# Designing a helical minibinder against Rubrerythrin, one replacement at a time

Target, Rubrerythrin (from Chloroflexia bacterium): MNNDDIDFSVSDVEYNVITTLSSLLQSEEVLAKYADDADEEGNAELAGMFRSLRGHNQQHALELRNALCRMIEQNP

Starting design, an 81-residue minibinder: PSEEILEEFRKLVKKIAKKINAPIAYLLLDIAEEALEKGKATKSAMINIFKLFVPVLKPMVSKKDYEELKKEIEEFIRKIL

Backbone model:
């Protein structure tokens, strides 16, 4: 038994929120690049689709960020 | 917490984020800075921020960097407990 160890374990739900949020945030830069690449090939339809998906992912990322902040405040 | 503790927290969060070249570094910085700005960086909040992020950080940095960062985080938490 380690008397000095800090317990860094988290619940599956907490871990899943953080990892999903990380993926959504990563998608913002990736989808912006994909939209630019589509524009460079003259495919405005796909560029628009990537930008629309990026916007939806930003909305969901905000919701998960708010949930994460509540978790931080509620854990004594 | 004292201003010295809050500045140490900010410095450690920035050090962690610098080791990661990924959007989760953004998330950690953004959450930590918001807590500091709103006067909500209590002992509990700072500890919870580190507890939630350490497991996620482990696969994102080298083993050497992870062990160094974890040690620094533990030292910080012990100081404010």
């Amino acid at each position: 038994m380690n008397n000095d160890d800090i317990d860094f374990s988290v619940s599956d739900v907490e871990y899943n929120v953080i990892t999903t949020l990380s993926s959504l945030l990563q998608s913002e830069e990736v989808l912006a690049k994909y939209a630019d690449d589509a524009d460079e090939e003259g495919n405005a339809e796909l560029a628009g689709m990537f930008r629309s998906l990026r916007g939806h992912n930003q909305q969901h990322a905000l919701e998960l960020r708010n949930a994460l902040c509540r978790m931080i405040e509620q854990n004594p | 917490p004292s201003e010295e503790i809050l500045e140490e927290f900010r410095k450690l969060v920035k050090k962690i984020a610098k080791k990661i070249n990924a959007p989760i570094a953004y998330l950690l910085l953004d959450i930590a800075e918001e807590a500091l700005e709103k006067g909500k960086a209590t002992k509990s909040a700072m500890i919870n921020i580190f507890k939630l992020f350490v497991p996620v950080l482990k696969p994102m940095v080298s083993k050497k960097d992870y062990e160094e960062l974890k040690k620094e985080i533990e030292e910080f938490i012990r100081k404010i407990l």

Every contact and ranking below is a structure prediction model's opinion of the interface, not a lab measurement.

## Helix 1 and the first half of helix 2

The first design carried Lys18Tyr. Lys18 sits on the binder's helix 1 and had no steady contact with the target. The design ranked level with the starting design, so the baseline did not change. Tyr18 found no steady target contact either, which probably explains why swapping a charged chain for an aromatic one mattered so little.

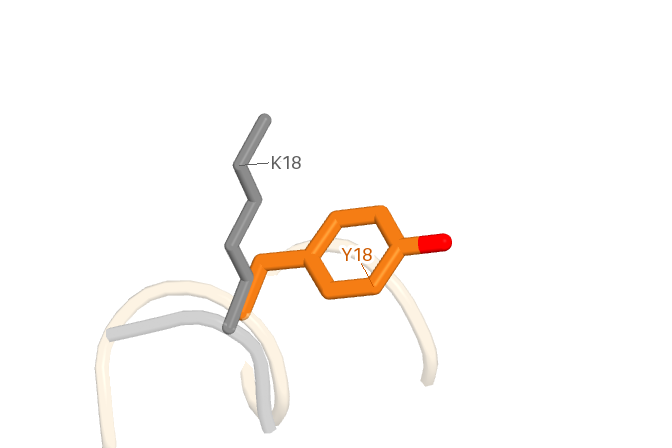
Close-up of Lys18Tyr, old side chain gray and new one orange; no target residue (blue in these views) is close enough to be drawn. The close-ups each come from a single predicted structure, whose polar contacts are dashed; a bond that most other predictions lack is treated as absent in the text.

Next came Leu27Glu, on the binder's helix 2. Leu27 had been packing against the target's Leu21 and Leu25. The replacement outperformed the baseline in silico by a wide margin and became the new baseline. Glu27 kept Leu25 and gained a salt bridge with the target's Arg65. The likely reason is charge: an acidic side chain can pair with Arg65, and leucine cannot.

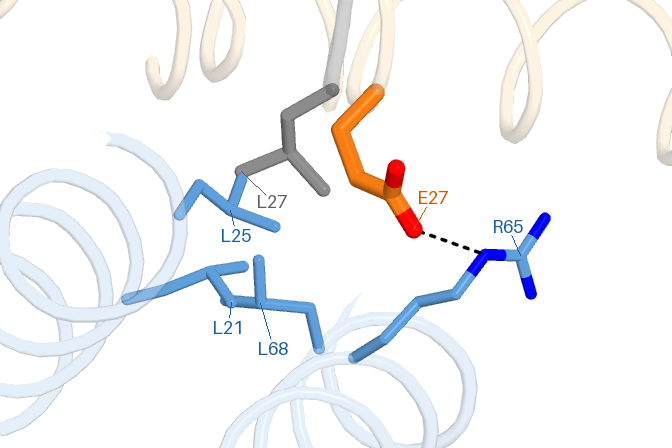
Close-up of Leu27Glu with the target's Leu21, Leu25, Arg65 and Leu68.

## Helix 3 and its neighbors

The next design combined Ala45Phe/Lys51Ile, both on helix 3. Ala45 only grazed the target's Ile72, while Lys51 lay against the target's Phe8. Computed binding went down sharply, and the baseline stayed as it was. The model could not place this variant reliably, so there are no new contacts to read, and the pair alone doesn't show which replacement was responsible.

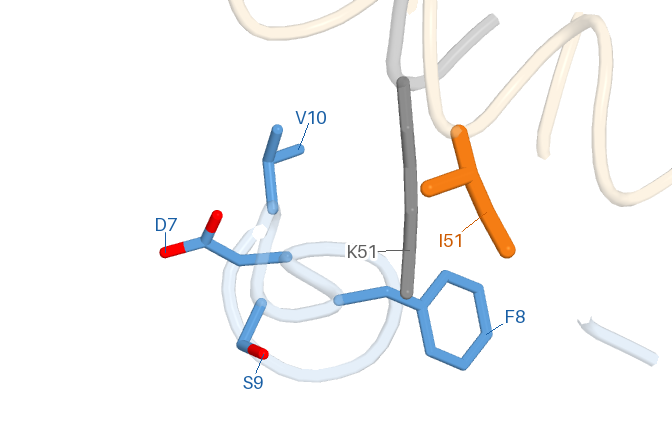
Close-up of Lys51Ile with the target's Asp7, Phe8, Ser9 and Val10.

Glu27Tyr then revisited helix 2, where the baseline's Glu27 touched the target's Leu25 and Arg65 and held the salt bridge with Arg65. This design ranked far lower and was not carried forward. Tyr27 actually touched more of the target, reaching Leu21, Leu25 and Arg65, but the salt bridge was gone. Since tyrosine is neutral, the lost charge pairing is the probable cost, and extra surface contact did not make up for it.

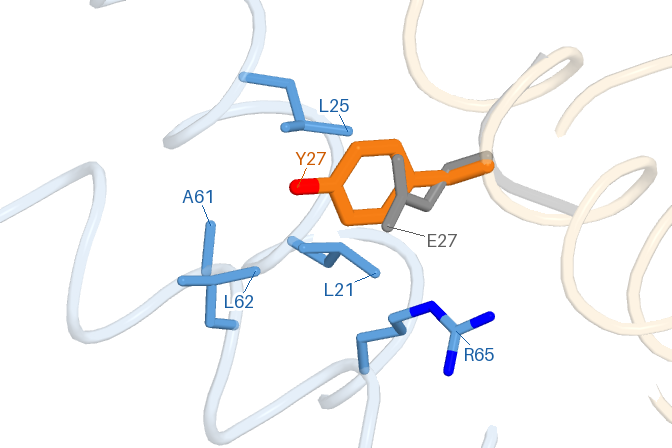
Close-up of Glu27Tyr with the target's Leu21, Leu25, Ala61, Leu62 and Arg65.

Ile16Thr returned to helix 1, at another position with no steady target contact. Its ranking was essentially unchanged, and the baseline was kept. Thr16 made no steady contact with the target either, so the small polar side chain had little opportunity to alter the interface directly.

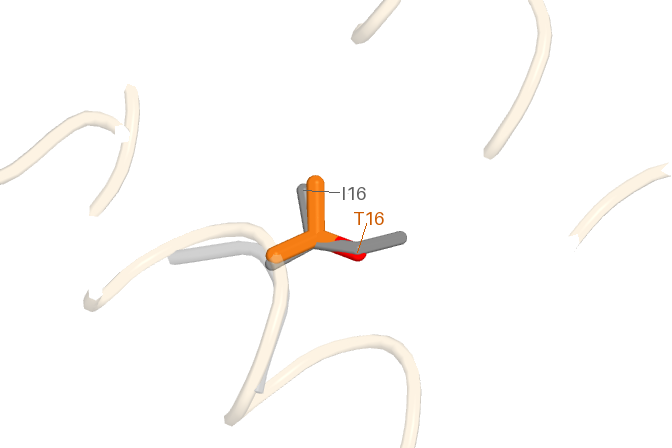
Close-up of Ile16Thr; no target residue is close enough to be drawn.

A triple design followed, Ile31Thr/Asn48Met/Glu74Met. On helix 2, Ile31 touched the target's Arg65, Leu68 and Cys69. On helix 3, Asn48 hydrogen-bonded to the backbone of the target's Ile72 and Asn75. On helix 4, Glu74 touched Ile6 and Phe8, with the like charge of Asp5 nearby. The set was predicted to impair binding, clearly though not drastically, and the baseline held. Thr31 kept only Cys69, Met48 touched Glu14, Met71 and Ile72 without the hydrogen bonds, and Met74 kept only Phe8. The salt bridge from the binder's Asp30 to Arg65 also disappeared. Lost polar contacts may explain the drop, but the three replacements can't be separated.

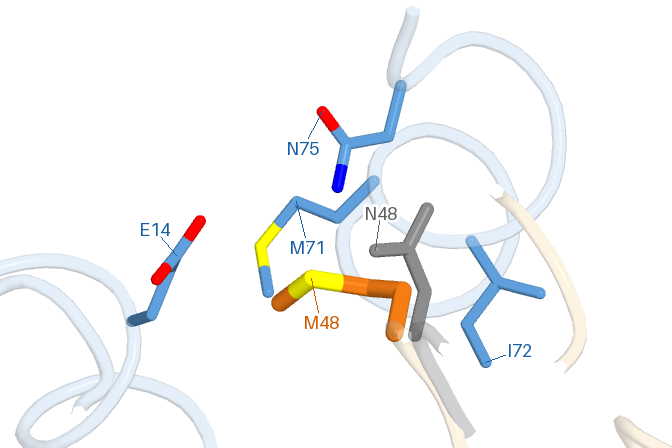
Close-up of Asn48Met with the target's Glu14, Met71, Ile72 and Asn75.

## Helix 4 and the target's Asp4–Phe8 loop

Ala45Tyr/Lys70Tyr paired a helix 3 position that barely reached the target's Ile72 with a helix 4 position whose lysine lay against Phe8. The result was a tie, and the baseline was retained. Tyr45 now touched Ile72 and Glu73, and Tyr70 still covered Phe8. Elsewhere, the binder's Ile31 lost its contact with Leu68. Small gains and losses may have offset each other, though the contacts don't prove it.

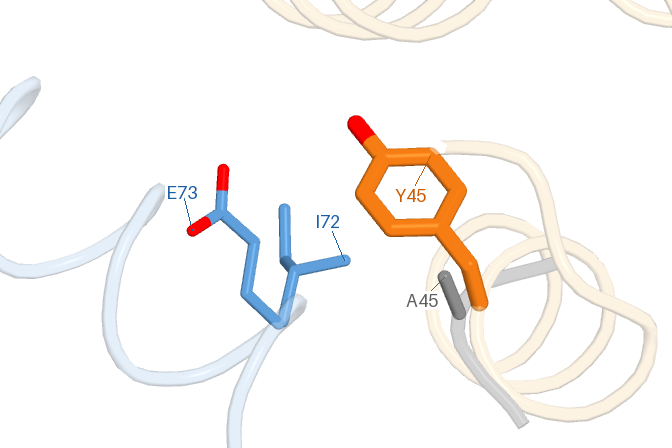
Close-up of Ala45Tyr with the target's Ile72 and Glu73.

Glu74Gln tested helix 4 by itself. Glu74 touched the target's Ile6 and Phe8 and sat near the like-charged Asp5. Computed binding was practically the same, so this replacement was not adopted. Gln74 kept Phe8, lost Ile6, and gained contact with Asp4, including a hydrogen bond to its backbone. Removing the negative charge should ease any repulsion from Asp5, but the model saw no net benefit.

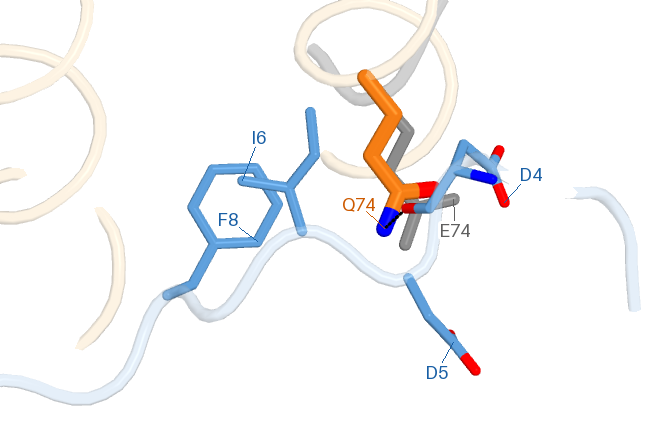
Close-up of Glu74Gln with the target's Asp4, Asp5, Ile6 and Phe8.

Another triple was Glu34Met/Val56Leu/Ile77Trp. Glu34, on helix 2, formed a salt bridge with the target's Arg65; Val56, on helix 3, just brushed Ile18; Ile77, on helix 4, touched Ile6 and Phe8. This design underperformed the baseline in silico by a wide margin and was dropped. Met34 hardly touched Arg65, Leu56 settled against Ile18, and Trp77 kept Ile6 but lost Phe8, while the whole binder shifted on the target. Losing a charge pair and fitting in a much larger side chain are both plausible causes, and nothing here separates them.

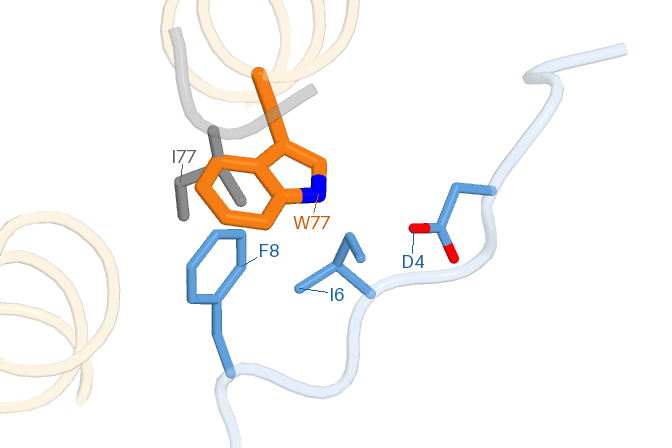
Close-up of Ile77Trp with the target's Asp4, Ile6 and Phe8.

Lys51Ile was then tried alone, at the helix 3 position where lysine rests against the target's Phe8. It ranked far lower, and the baseline stood. Again the model gave no reliable placement. This single replacement is therefore enough to produce the collapse seen when it was paired with Ala45Phe. Isoleucine lacks lysine's charge and length, either of which may matter, but a contact with Phe8 alone doesn't explain so large an effect.

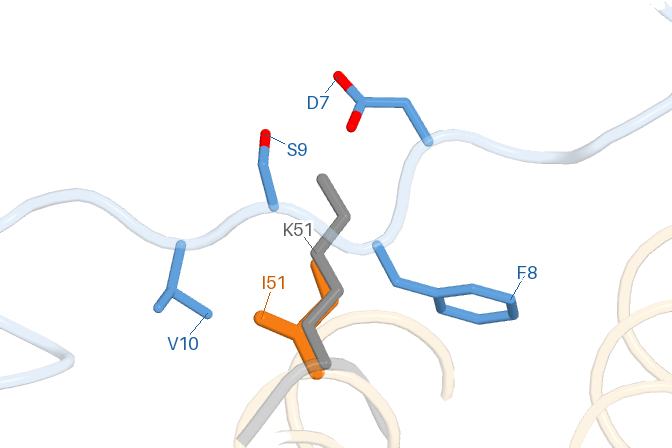
Close-up of Lys51Ile, laid onto the earlier design's pose, with the target's Asp7, Phe8, Ser9 and Val10.

## The middle and end of helix 3

Leu52Tyr/Pro59Glu/Met60Leu changed three positions on helix 3. Leu52 touched the target's Ile18, Leu68 and Ile72; Pro59 had no steady target contact; Met60 barely met Gln26. The design ranked higher, a plain gain, and all three replacements entered the baseline. Tyr52 kept its predecessor's contacts, added Val10 and Glu14, and hydrogen-bonded to Glu14. Neither Glu59 nor Leu60 made steady contact. Tyrosine's mix of aromatic ring and polar hydroxyl suits this mixed patch and is the likeliest source of the gain, but the trio was not split up.

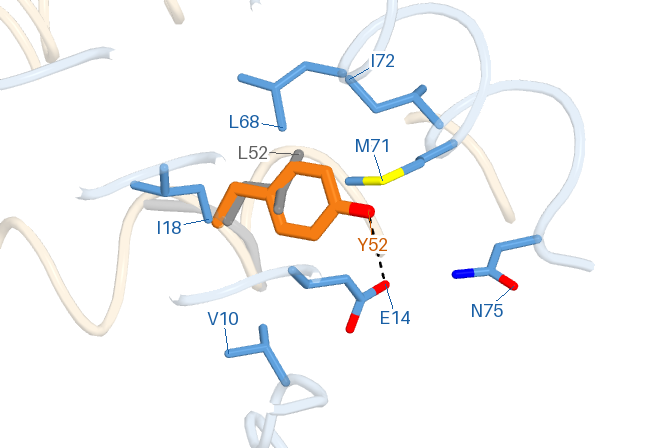
Close-up of Leu52Tyr with the target's Val10, Glu14, Ile18, Leu68, Met71, Ile72 and Asn75.

Tyr52Asp/Arg78Asp replaced that new tyrosine along with helix 4's Arg78, which hydrogen-bonded to the backbone of the target's Asp4 and touched Ile6. Predicted binding was severely impaired, so neither replacement was kept. No trustworthy placement came out of the model. Both new aspartates would sit near acidic target residues, Glu14 and Asp4, so charge repulsion is a reasonable suspicion, with the blame unassigned between them.

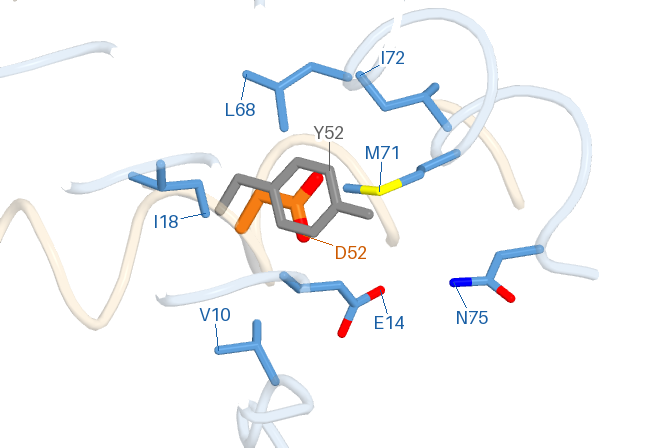
Close-up of Tyr52Asp, laid onto the earlier design's pose, with the target's Val10, Glu14, Ile18, Leu68, Met71, Ile72 and Asn75.

Ile20Leu/Asn48His/Ile49Met mixed a helix 1 position without steady target contact with two neighbors on helix 3. Asn48 held its hydrogen bonds to the backbone of Ile72 and Asn75, and Ile49 packed against Ile72. The combination ranked lower by a clear step, leaving the baseline in place. His48 touched only Asn75, without the hydrogen bonds, while Met49 still met Ile72. The missing hydrogen bonds are the most visible loss, though the other two replacements may have contributed.

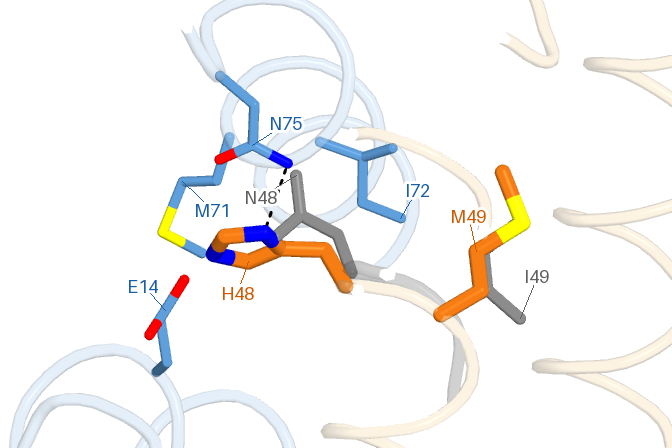
Close-up of Asn48His and Ile49Met with the target's Glu14, Met71, Ile72 and Asn75.

## Helix 2 against helix 3

Ile31Phe/Glu59Asp came next. Ile31 touched the target's Arg65, Leu68 and Cys69; Glu59 had no steady target contact. Computed binding fell heavily, and the baseline was unchanged. Yet Phe31 kept all three contacts and added Ile72, and Asp59 hydrogen-bonded to the target's Tyr15. Elsewhere, the salt bridge between the binder's Lys40 and the target's Glu73 was lost. Phenylalanine's bulk may disturb the packing, but the contacts do not account for the size of the drop.

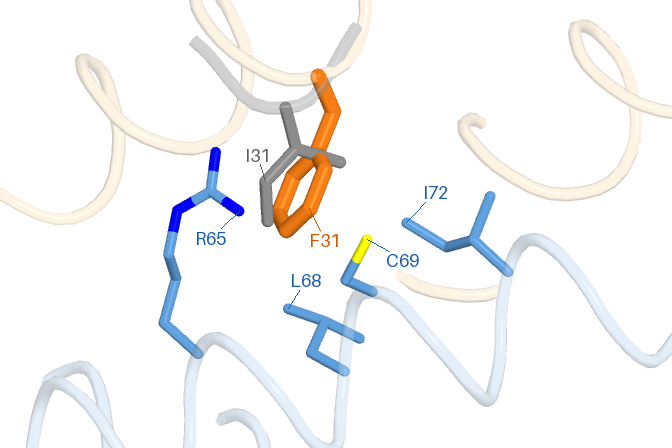
Close-up of Ile31Phe with the target's Arg65, Leu68, Cys69 and Ile72.

Pro23Ile/Pro55Leu replaced two prolines. Pro23, on helix 2, touched the target's Leu25 and Gln26; Pro55, on helix 3, touched Tyr15. The pair was predicted to improve binding by a clear margin, and it became the baseline. Ile23 kept Leu25 only, while Leu55 kept Tyr15 and added Ile18. A larger greasy side chain beside Ile18 is a sensible reason, but the two replacements were never tested apart.

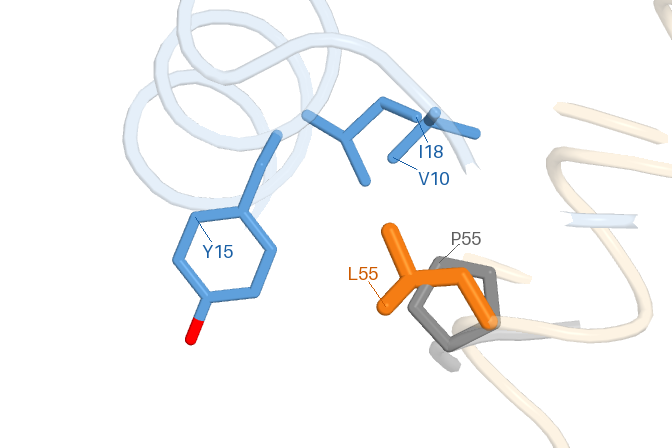
Close-up of Pro55Leu with the target's Val10, Tyr15 and Ile18.

Glu27Leu/Asn48His touched two positions already described: Glu27 with its salt bridge to Arg65, and Asn48 with its hydrogen bonds to the backbone of Ile72 and Asn75. The design clearly underperformed in silico and was set aside. Leu27 touched Leu21, Leu25 and Arg65 but could not pair with the arginine's charge. His48 hydrogen-bonded to Glu14 and Asn75 instead. The lost salt bridge is the likelier cost, though His48 may share it.

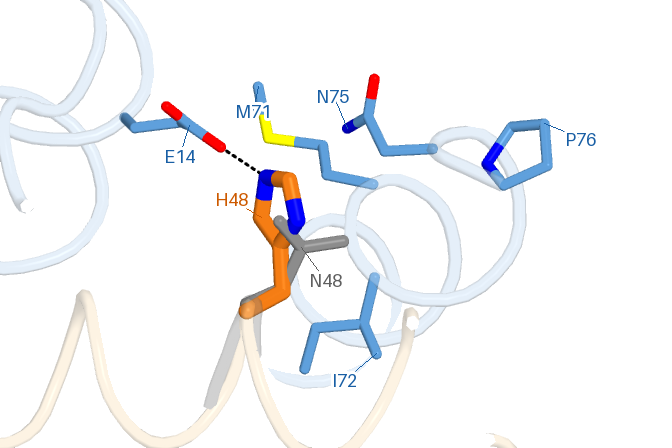
Close-up of Asn48His with the target's Glu14, Met71, Ile72, Asn75 and Pro76.

The last design was Ile24Thr/Glu34Asp/Ile49Met. Ile24 packed against the target's Ile18, Leu21 and Ser22, Glu34 held a salt bridge with Arg65, and Ile49 touched Ile72. It ranked far below the baseline, which therefore stood. Thr24 kept only Ser22, with a hydrogen bond to it; Asp34 barely touched Arg65; Met49 still met Ile72. Less greasy contact at 24 and an acid too short to hold Arg65 at 34 both fit the result, without showing which weighed more.

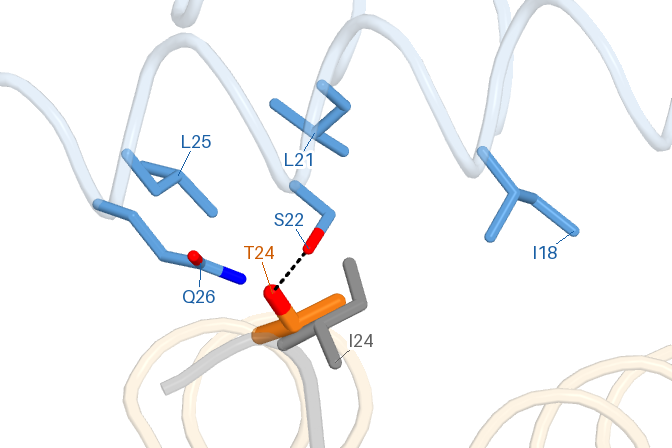
Close-up of Ile24Thr with the target's Ile18, Leu21, Ser22, Leu25 and Gln26.

The best design overall is thus the baseline set by Pro23Ile/Pro55Leu, which also carries Leu27Glu and Leu52Tyr/Pro59Glu/Met60Leu. It ranked far above the starting design.

Final design: PSEEILEEFRKLVKKIAKKINAIIAYELLDIAEEALEKGKATKSAMINIFKYFVLVLKELVSKKDYEELKKEIEEFIRKIL

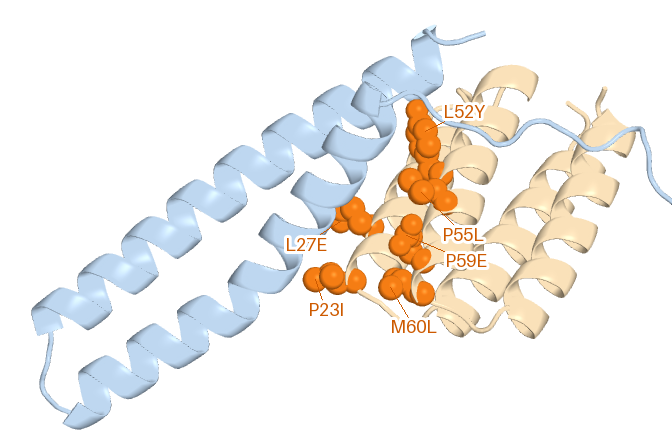
The whole final complex, target pale blue and binder pale orange, with side chains that differ from the start as orange spheres.

## What this target wants from a binder

The predictions favor acidic side chains on helix 2 facing the target's Arg65. Position 27 is the firmest lesson: glutamate beat both leucine and tyrosine in single replacements. Asp30 and Glu34 form salt bridges with the same arginine. Both designs that altered Glu34 ranked far lower, but always with other changes present.

Between those acids, greasy residues appear to suit the target's Ile18, Leu21 and Leu68. Keeping isoleucine at 24 and 31 is the safer choice, since threonine at either position, and phenylalanine at 31, appeared only in losing combinations.

On helix 3, Lys51 beside Phe8 looks essential to the model, for reasons the contacts leave open. Position 52 seems to want tyrosine, which can pack and hydrogen-bond to Glu14, and position 55 seems to want leucine; both arrived in company. Asn48 is worth keeping for its hydrogen bonds to the target's backbone, as methionine and histidine there featured only in weaker designs.

Helix 4 covers Phe8 and the Asp4–Phe8 loop. Glutamine did as well as glutamate at 74, and tyrosine at 70 was tolerated alongside Ala45Tyr. Arg78 is best left to hold the backbone of Asp4. On helix 1, positions 16 and 18 make no steady target contact and offer little to gain directly.

Above all, the predictions advise against trading a charge pair for more surface contact, and they give reason to be wary of adding acids near Asp4 and Glu14.